The target is the C-terminal (+)RNA virus helicase domain of replication protein 1a from Cucumber mosaic virus.

Target sequence: DTTFRSPQDVVPLVRLMATKALPKGTHSKYTKWVSQSKVKRSVTSRAIASVTLVDLDSSRFYITMTQADKASLISRAKEMNLPKTFWNERIKTVHESQGISEDHVTLVRLKSTKCDLFKQFSYCLVALTRHKVTFRYEYCGVLNGDLIAECVARA

Starting binder: SKGEDEANVAIMIAYIPNGSGKNIKEALKELIKSKKLSKRAKKILRKVLKEGPKNTLEAIDKLIEKFKKQ

Structure prediction before any mutation:
Amino acid sequence: DTTFRSPQDVVPLVRLMATKALPKGTHSKYTKWVSQSKVKRSVTSRAIASVTLVDLDSSRFYITMTQADKASLISRAKEMNLPKTFWNERIKTVHESQGISEDHVTLVRLKSTKCDLFKQFSYCLVALTRHKVTFRYEYCGVLNGDLIAECVARA
Amino acid sequence: SKGEDEANVAIMIAYIPNGSGKNIKEALKELIKSKKLSKRAKKILRKVLKEGPKNTLEAIDKLIEKFKKQ
């Protein structure tokens, strides 16, 4: 058995990501992946035209794959006159979020950059396992080689 | 199967507290003691530990590399 602490809908997403990213990783239909969480639906996504449309909310923790996207989001928080404690504590890269657990997490992708982190199972898995209640993926532009987007669209 | 073992171990690594800190080695040692892991998964995790990953992301990447070679 595989036991998840993440909400129930994360289970099929991780399974699909593993199937796509790990060539010999097709799991048997008889293998149980079990969530310990009672939260059934947690993951949503939406396209946004620009960083000005990111829903910045004091109850949420924000993650980005790159430092460049992090800096852009912090700049936006400053434009909204949000306090320094908010962006110092609530806006992190996925790398910086390792080991963090929060109720409400938003992944923000502002540019399709040179980095292949959205193709890497490790980064996508860490990003999808930070939340306990809700996960929102807010993205700009054309998604290119994005394992999370591919899996969320099929869920 | 192979992918199942990788995913299971990767999930456990993703939940390690302070996974970007200097304690990743000790956290991996504790994970190896887990009753939830198969002998095969523990053997591969010991190989990952030997390579000295610096954080959970690096540990997951090395884990995947080891499973691909099996």

The structures and effects described here are computed by a structural model, and however plausible, they have not been verified by measurement.

In the first trial, with I11M + L57T + K68V in place, predicted binding is weaker than for the starting design, our initial reference. The pose shifts. In the binder's first helix, Met11 gives up the target's Trp33 and Leu125 for Thr129, while in the fourth helix Thr57 no longer reaches the target's His95, and Val68 touches the target's Pro23 just as lysine does. Poorer hydrophobic packing is a likely cause, though no single replacement can be blamed.

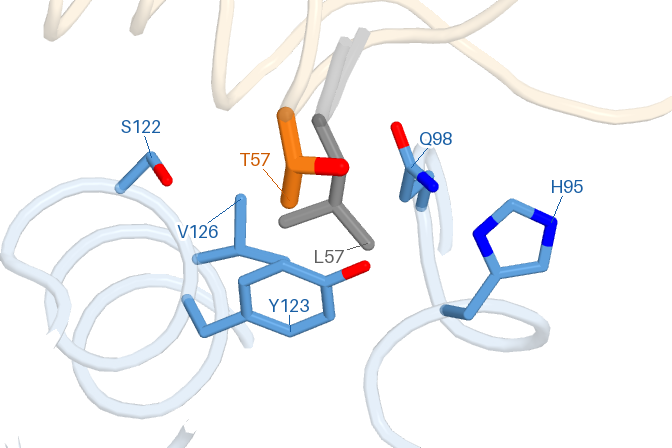
L57T among the target's His95, Gln98, Ser122, Tyr123 and Val126, with the old side chain gray, the new one orange and target residues blue. These views use one predicted model apiece and draw its polar contacts as dashes; the text follows the consensus of the predictions, so the two can differ.

In silico, the affinity of N8L + I60L declines relative to the reference. Leu8 rests on the target's Thr2 as asparagine does, and Leu60 adds the target's Leu125 to its contact with Ser122. However, the binder's Thr56 loses a hydrogen bond to the target's Gln98, which may outweigh the extra packing.

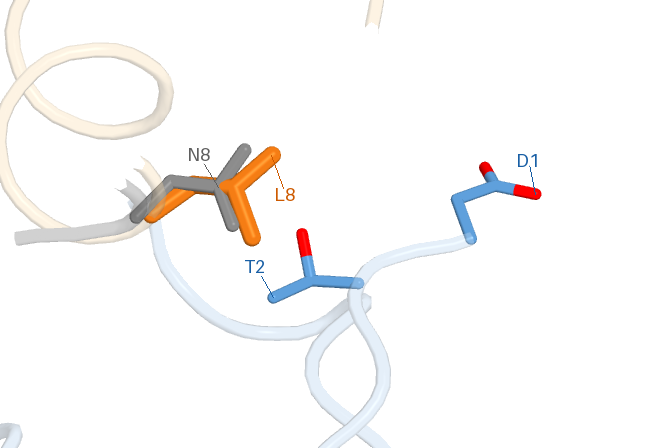
N8L beside the target's Asp1 and Thr2.

With E4L + I60Y, the binder is expected to bind far less avidly, and the model cannot place it reliably. The binder's Glu4 only grazes the target, whereas Ile60 lies against the target's Ser122, so I suspect the bulky tyrosine is the harder one to accommodate.

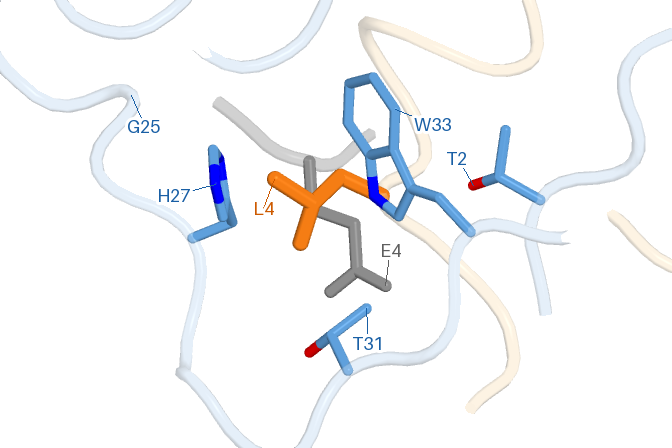
E4L laid onto the earlier design's pose, near the target's Thr2, His27, Thr31 and Trp33.

With N8D in place, predicted binding is stronger, and this variant becomes the reference. Asp8 keeps the contact with the target's Thr2 and gains a hydrogen bond to its Trp33, while the binder's Ala7 settles against the target's Tyr30. The gain belongs to this one replacement, plausibly because a carboxylate is a good acceptor for the indole NH.

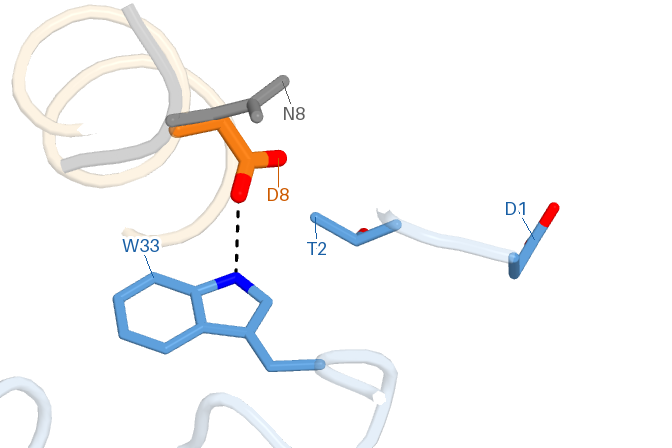
N8D with the target's Asp1, Thr2 and Trp33.

The computed affinity of E4D is on par with the reference, which stays. The binder's Glu4 just brushes the target's Tyr30, and the shorter aspartate finds no lasting partner. A backbone hydrogen bond from the binder's Tyr15 to the target's Arg5 also disappears, at no evident cost.

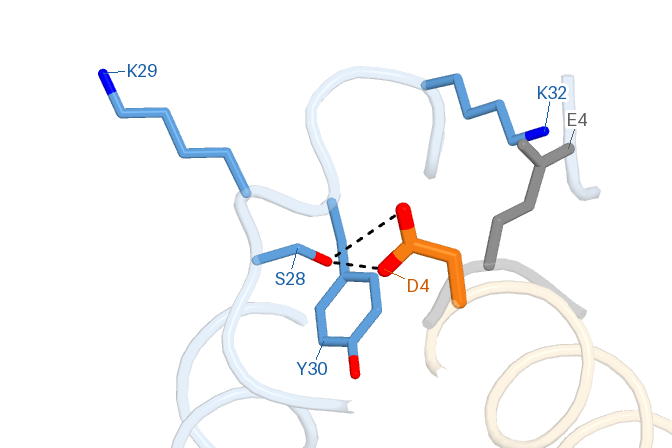
E4D near the target's Ser28, Lys29, Tyr30 and Lys32.

With L57M + I60Q, the model suggests far less avid binding and offers no dependable pose. In the reference, the binder's Leu57 nestles among the target's His95, Gln98, Ser122, Tyr123 and Val126, with Ile60 a helical turn away. Trading both branched side chains for flexible ones, one of them polar, probably undermines this anchor.

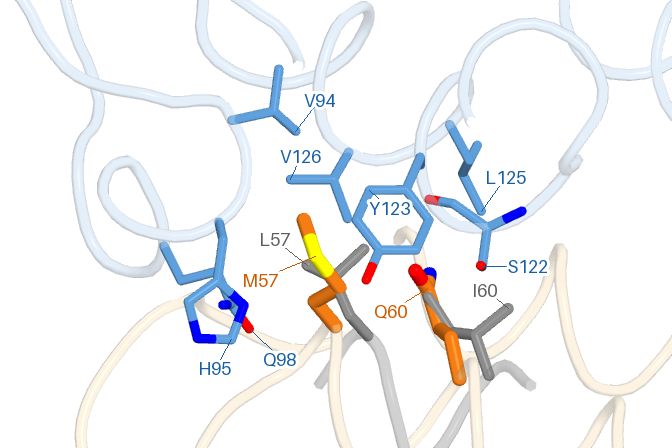
L57M + I60Q with the target's His95, Gln98, Ser122, Tyr123, Leu125 and Val126.

With E6K + Y15I in place, predicted binding is about the same, and the reference is kept. Position 6 stays peripheral. Ile15 still packs against the target's Phe4 and Thr129 but lacks the tyrosine's hydrogen bonds to Arg5 and Ser6. As the pose shifts, the binder's Asp8 trades the target's Trp33 for a salt bridge with Arg15, which may compensate.

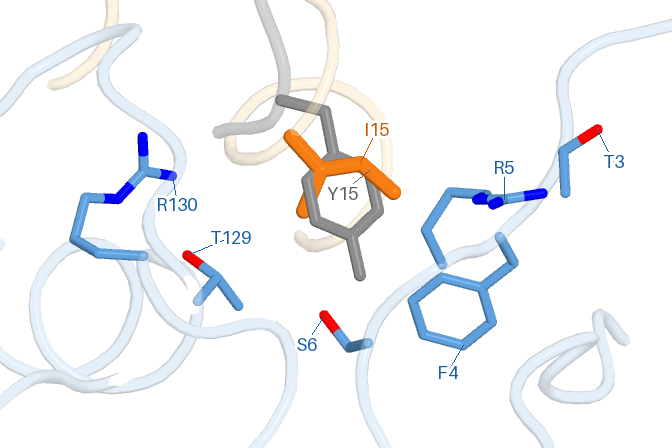
Y15I beside the target's Phe4, Arg5, Ser6 and Thr129.

In silico, the affinity of A10L + T56N + L57K falls far below the reference, with no trustworthy pose. The binder's Ala10 sits at the edge of the target's Phe121 and Leu125, and Thr56 hydrogen-bonds to the target's Gln98. Putting a charge into the snug site of the binder's Leu57 looks costly, although the other replacements could contribute.

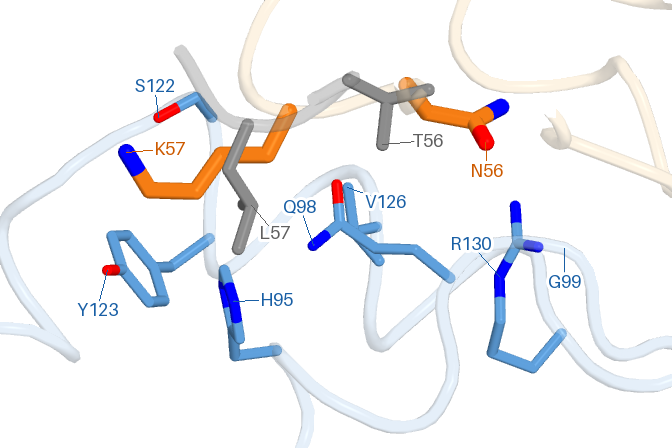
L57K + T56N among the target's His95, Gln98, Tyr123, Val126 and Arg130.

With D8K + A14V, the binder is predicted to bind much as before, so neither is adopted. Lys8 loses the hydrogen bond to the target's Trp33. Val14 keeps alanine's contact with the target's Leu125 and backbone hydrogen bond to Arg130, and adds packing on Thr129. A loss and a gain may be cancelling.

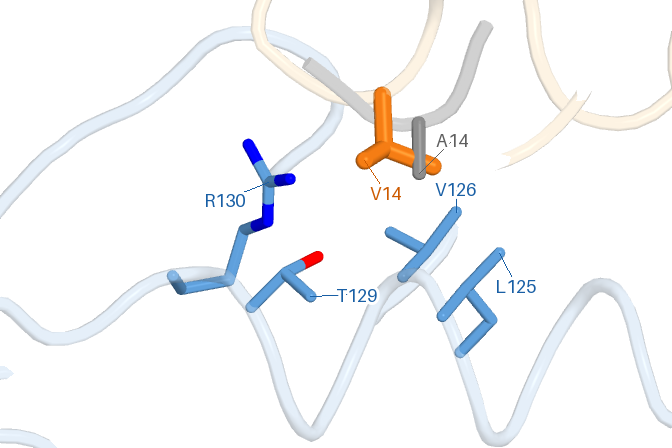
A14V against the target's Leu125, Val126, Thr129 and Arg130.

With E6S + A7F + Y15Q in place, computed binding matches the reference, which is retained. The pose shifts, and Phe7 meets the target's Ala18, Leu22 and Phe121, where alanine touches Tyr30 and Trp33. The binder's new serine has no steady partner, and Gln15 preserves hydrogen bonds to the target's Arg5 and Ser6 while losing Thr129. The interface seems rearranged more than enriched.

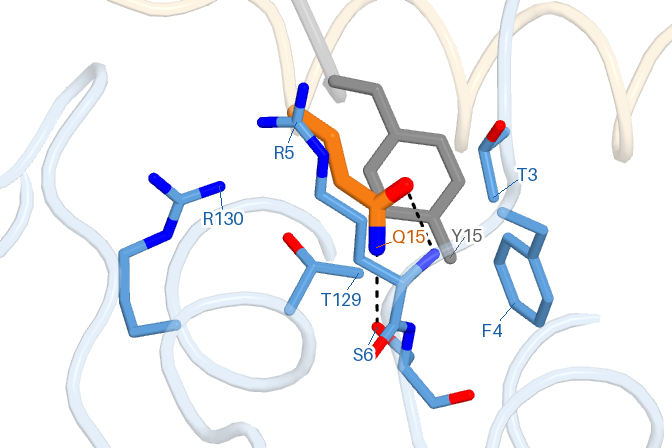
Y15Q with the target's Phe4, Arg5, Ser6 and Thr129.

The modelled affinity of G3A + E4D + K36E improves over the reference, and all three are carried forward. Their own contacts do not explain this: Ala3 skims the target's Tyr30, Asp4 has no stable partner, and Glu36, in a loop, approaches the target's like-charged Asp1. The gain may be indirect, since alanine favors a helix more than glycine does. Elsewhere, the binder's Glu6 now packs on the target's Leu22, Met12 meets the target's Trp33, and Asp8 pairs with the target's Arg15.

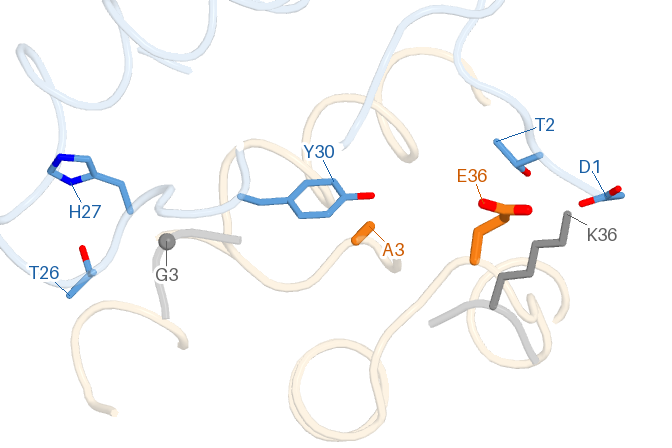
K36E + G3A near the target's Asp1, Thr2, Thr26 and Tyr30.

With I11F + Y15S + N55G, the binder is expected to bind just as before, leaving the reference unchanged. Phe11 extends isoleucine's contacts with the target's Val14 and Trp33 to Phe4, Val11 and Thr129. Meanwhile, Ser15 and Gly55 all but let go of the target, so broader packing at 11 may be paying for those losses.

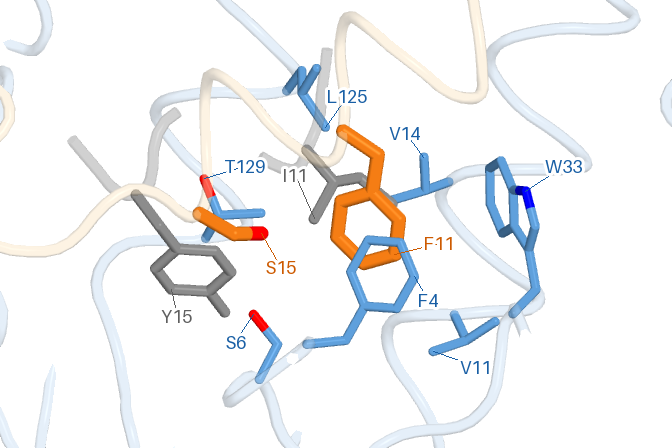
I11F + Y15S with the target's Phe4, Ser6, Val11, Val14, Trp33 and Thr129.

With E6L + I11L in place, predicted binding is stronger, giving a new reference. Leu6 gives up glutamate's hydrogen bond to the target's Thr26 and covers its Ala18, Leu22 and Phe121. Leu11 leaves the target's Trp33 and packs on Phe4, Val11, Val14 and Leu125. The pose shifts, bringing the binder's Ala3 onto the target's Ala18 and Thr19. Better burial of this nonpolar face is the likely explanation, and the pair share the credit.

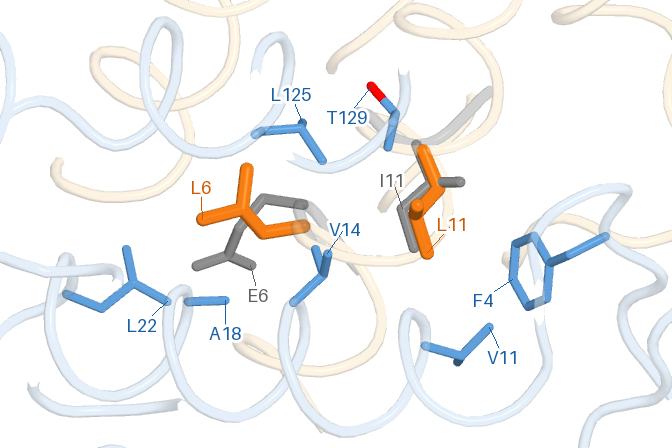
I11L + E6L against the target's Phe4, Val11, Val14, Ala18, Leu22 and Leu125.

In silico, the affinity of D4L is level with the reference, so aspartate stays. In the current pose, the binder's Asp4 forms a salt bridge with the target's Arg15 and hydrogen bonds along the loop from Ser28 to Thr31. Leu4 merely packs on the target's Arg15 and Thr31. That polar network may earn little beyond the cost of desolvating it, or new contacts elsewhere may make up for it.

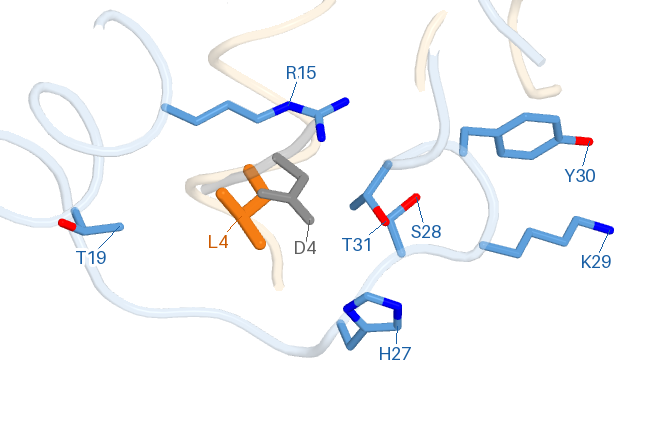
D4L beside the target's Arg15, Ser28, Lys29, Tyr30 and Thr31.

With L11I + A14K + E36R, the binder is predicted to bind far less avidly. In a shifted pose, Ile11 loses the target's Val11 and Leu125, while Lys14 loses the target's Leu125 and the backbone hydrogen bond to Arg130. Arg36 gains a salt bridge with the target's Asp1 but forfeits the hydrogen bonds that Glu36 makes to Thr2 and Thr3 in the reference. Lysine is a natural suspect, being long and charged where small nonpolar residues fit, but it is not tested alone.

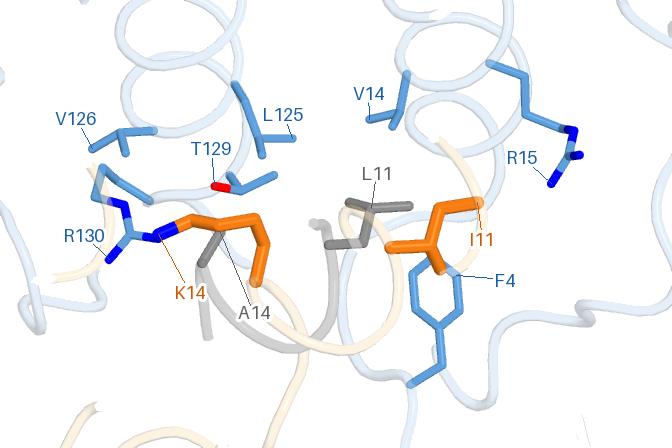
L11I + A14K with the target's Phe4, Val14, Arg15, Leu125, Thr129 and Arg130.

With A3R + E36Q + L57Q in place, computed binding is far weaker than for the reference. The pose moves, Arg3 abandons the target's Ala18 and Thr19 for Asp1 and Thr2, and Gln36 scarcely reaches the target. Gln57 gains a hydrogen bond to the target's Tyr123 but loses packing on His95, Gln98 and Val126, which looks like a poor exchange.

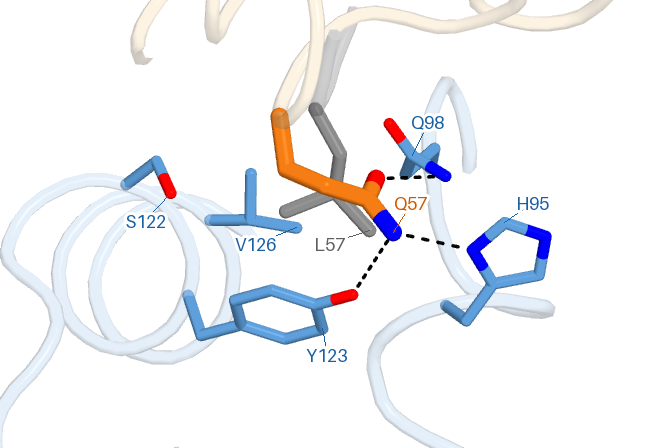
L57Q among the target's His95, Gln98, Ser122, Tyr123 and Val126.

The best design is therefore the one carrying G3A + E4D + E6L + N8D + I11L + K36E. Its interface is modelled with confidence, and it is predicted to bind far better than the starting design.

Final binder: SKADDLADVALMIAYIPNGSGKNIKEALKELIKSKELSKRAKKILRKVLKEGPKNTLEAIDKLIEKFKKQ

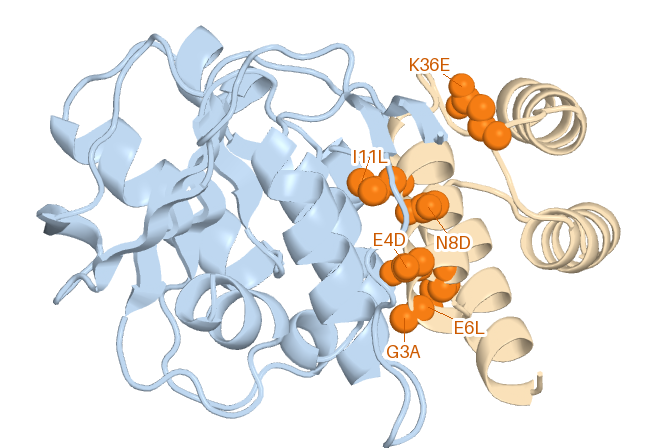
The final complex, with the target pale blue, the binder pale orange and the side chains that differ from the start as orange spheres.

For this target, the predictions favor nonpolar packing from two binder helices. On the first, leucines at 6 and 11 cover the target's surface from Phe4 and Val14 to Leu22, Phe121 and Leu125. Position 14 suits a small residue, alanine or valine, that preserves the backbone hydrogen bond to the target's Arg130. On the fourth helix, they favor keeping Leu57 and Ile60, with Thr56 bonded to the target's Gln98. Every variant altering 57 or 60 fares worse, though always alongside other replacements.

Around this core, the predictions favor aspartate at binder position 8, which ends up paired with the target's Arg15, and are compatible with alanine at 3 and glutamate at 36. Binder positions 4 and 15 appear tolerant, despite their hydrogen bonds. The things to avoid are polar or charged side chains at 57, bulky or polar ones at 60, lysine at 14, and trading away nonpolar packing for an extra hydrogen bond or salt bridge.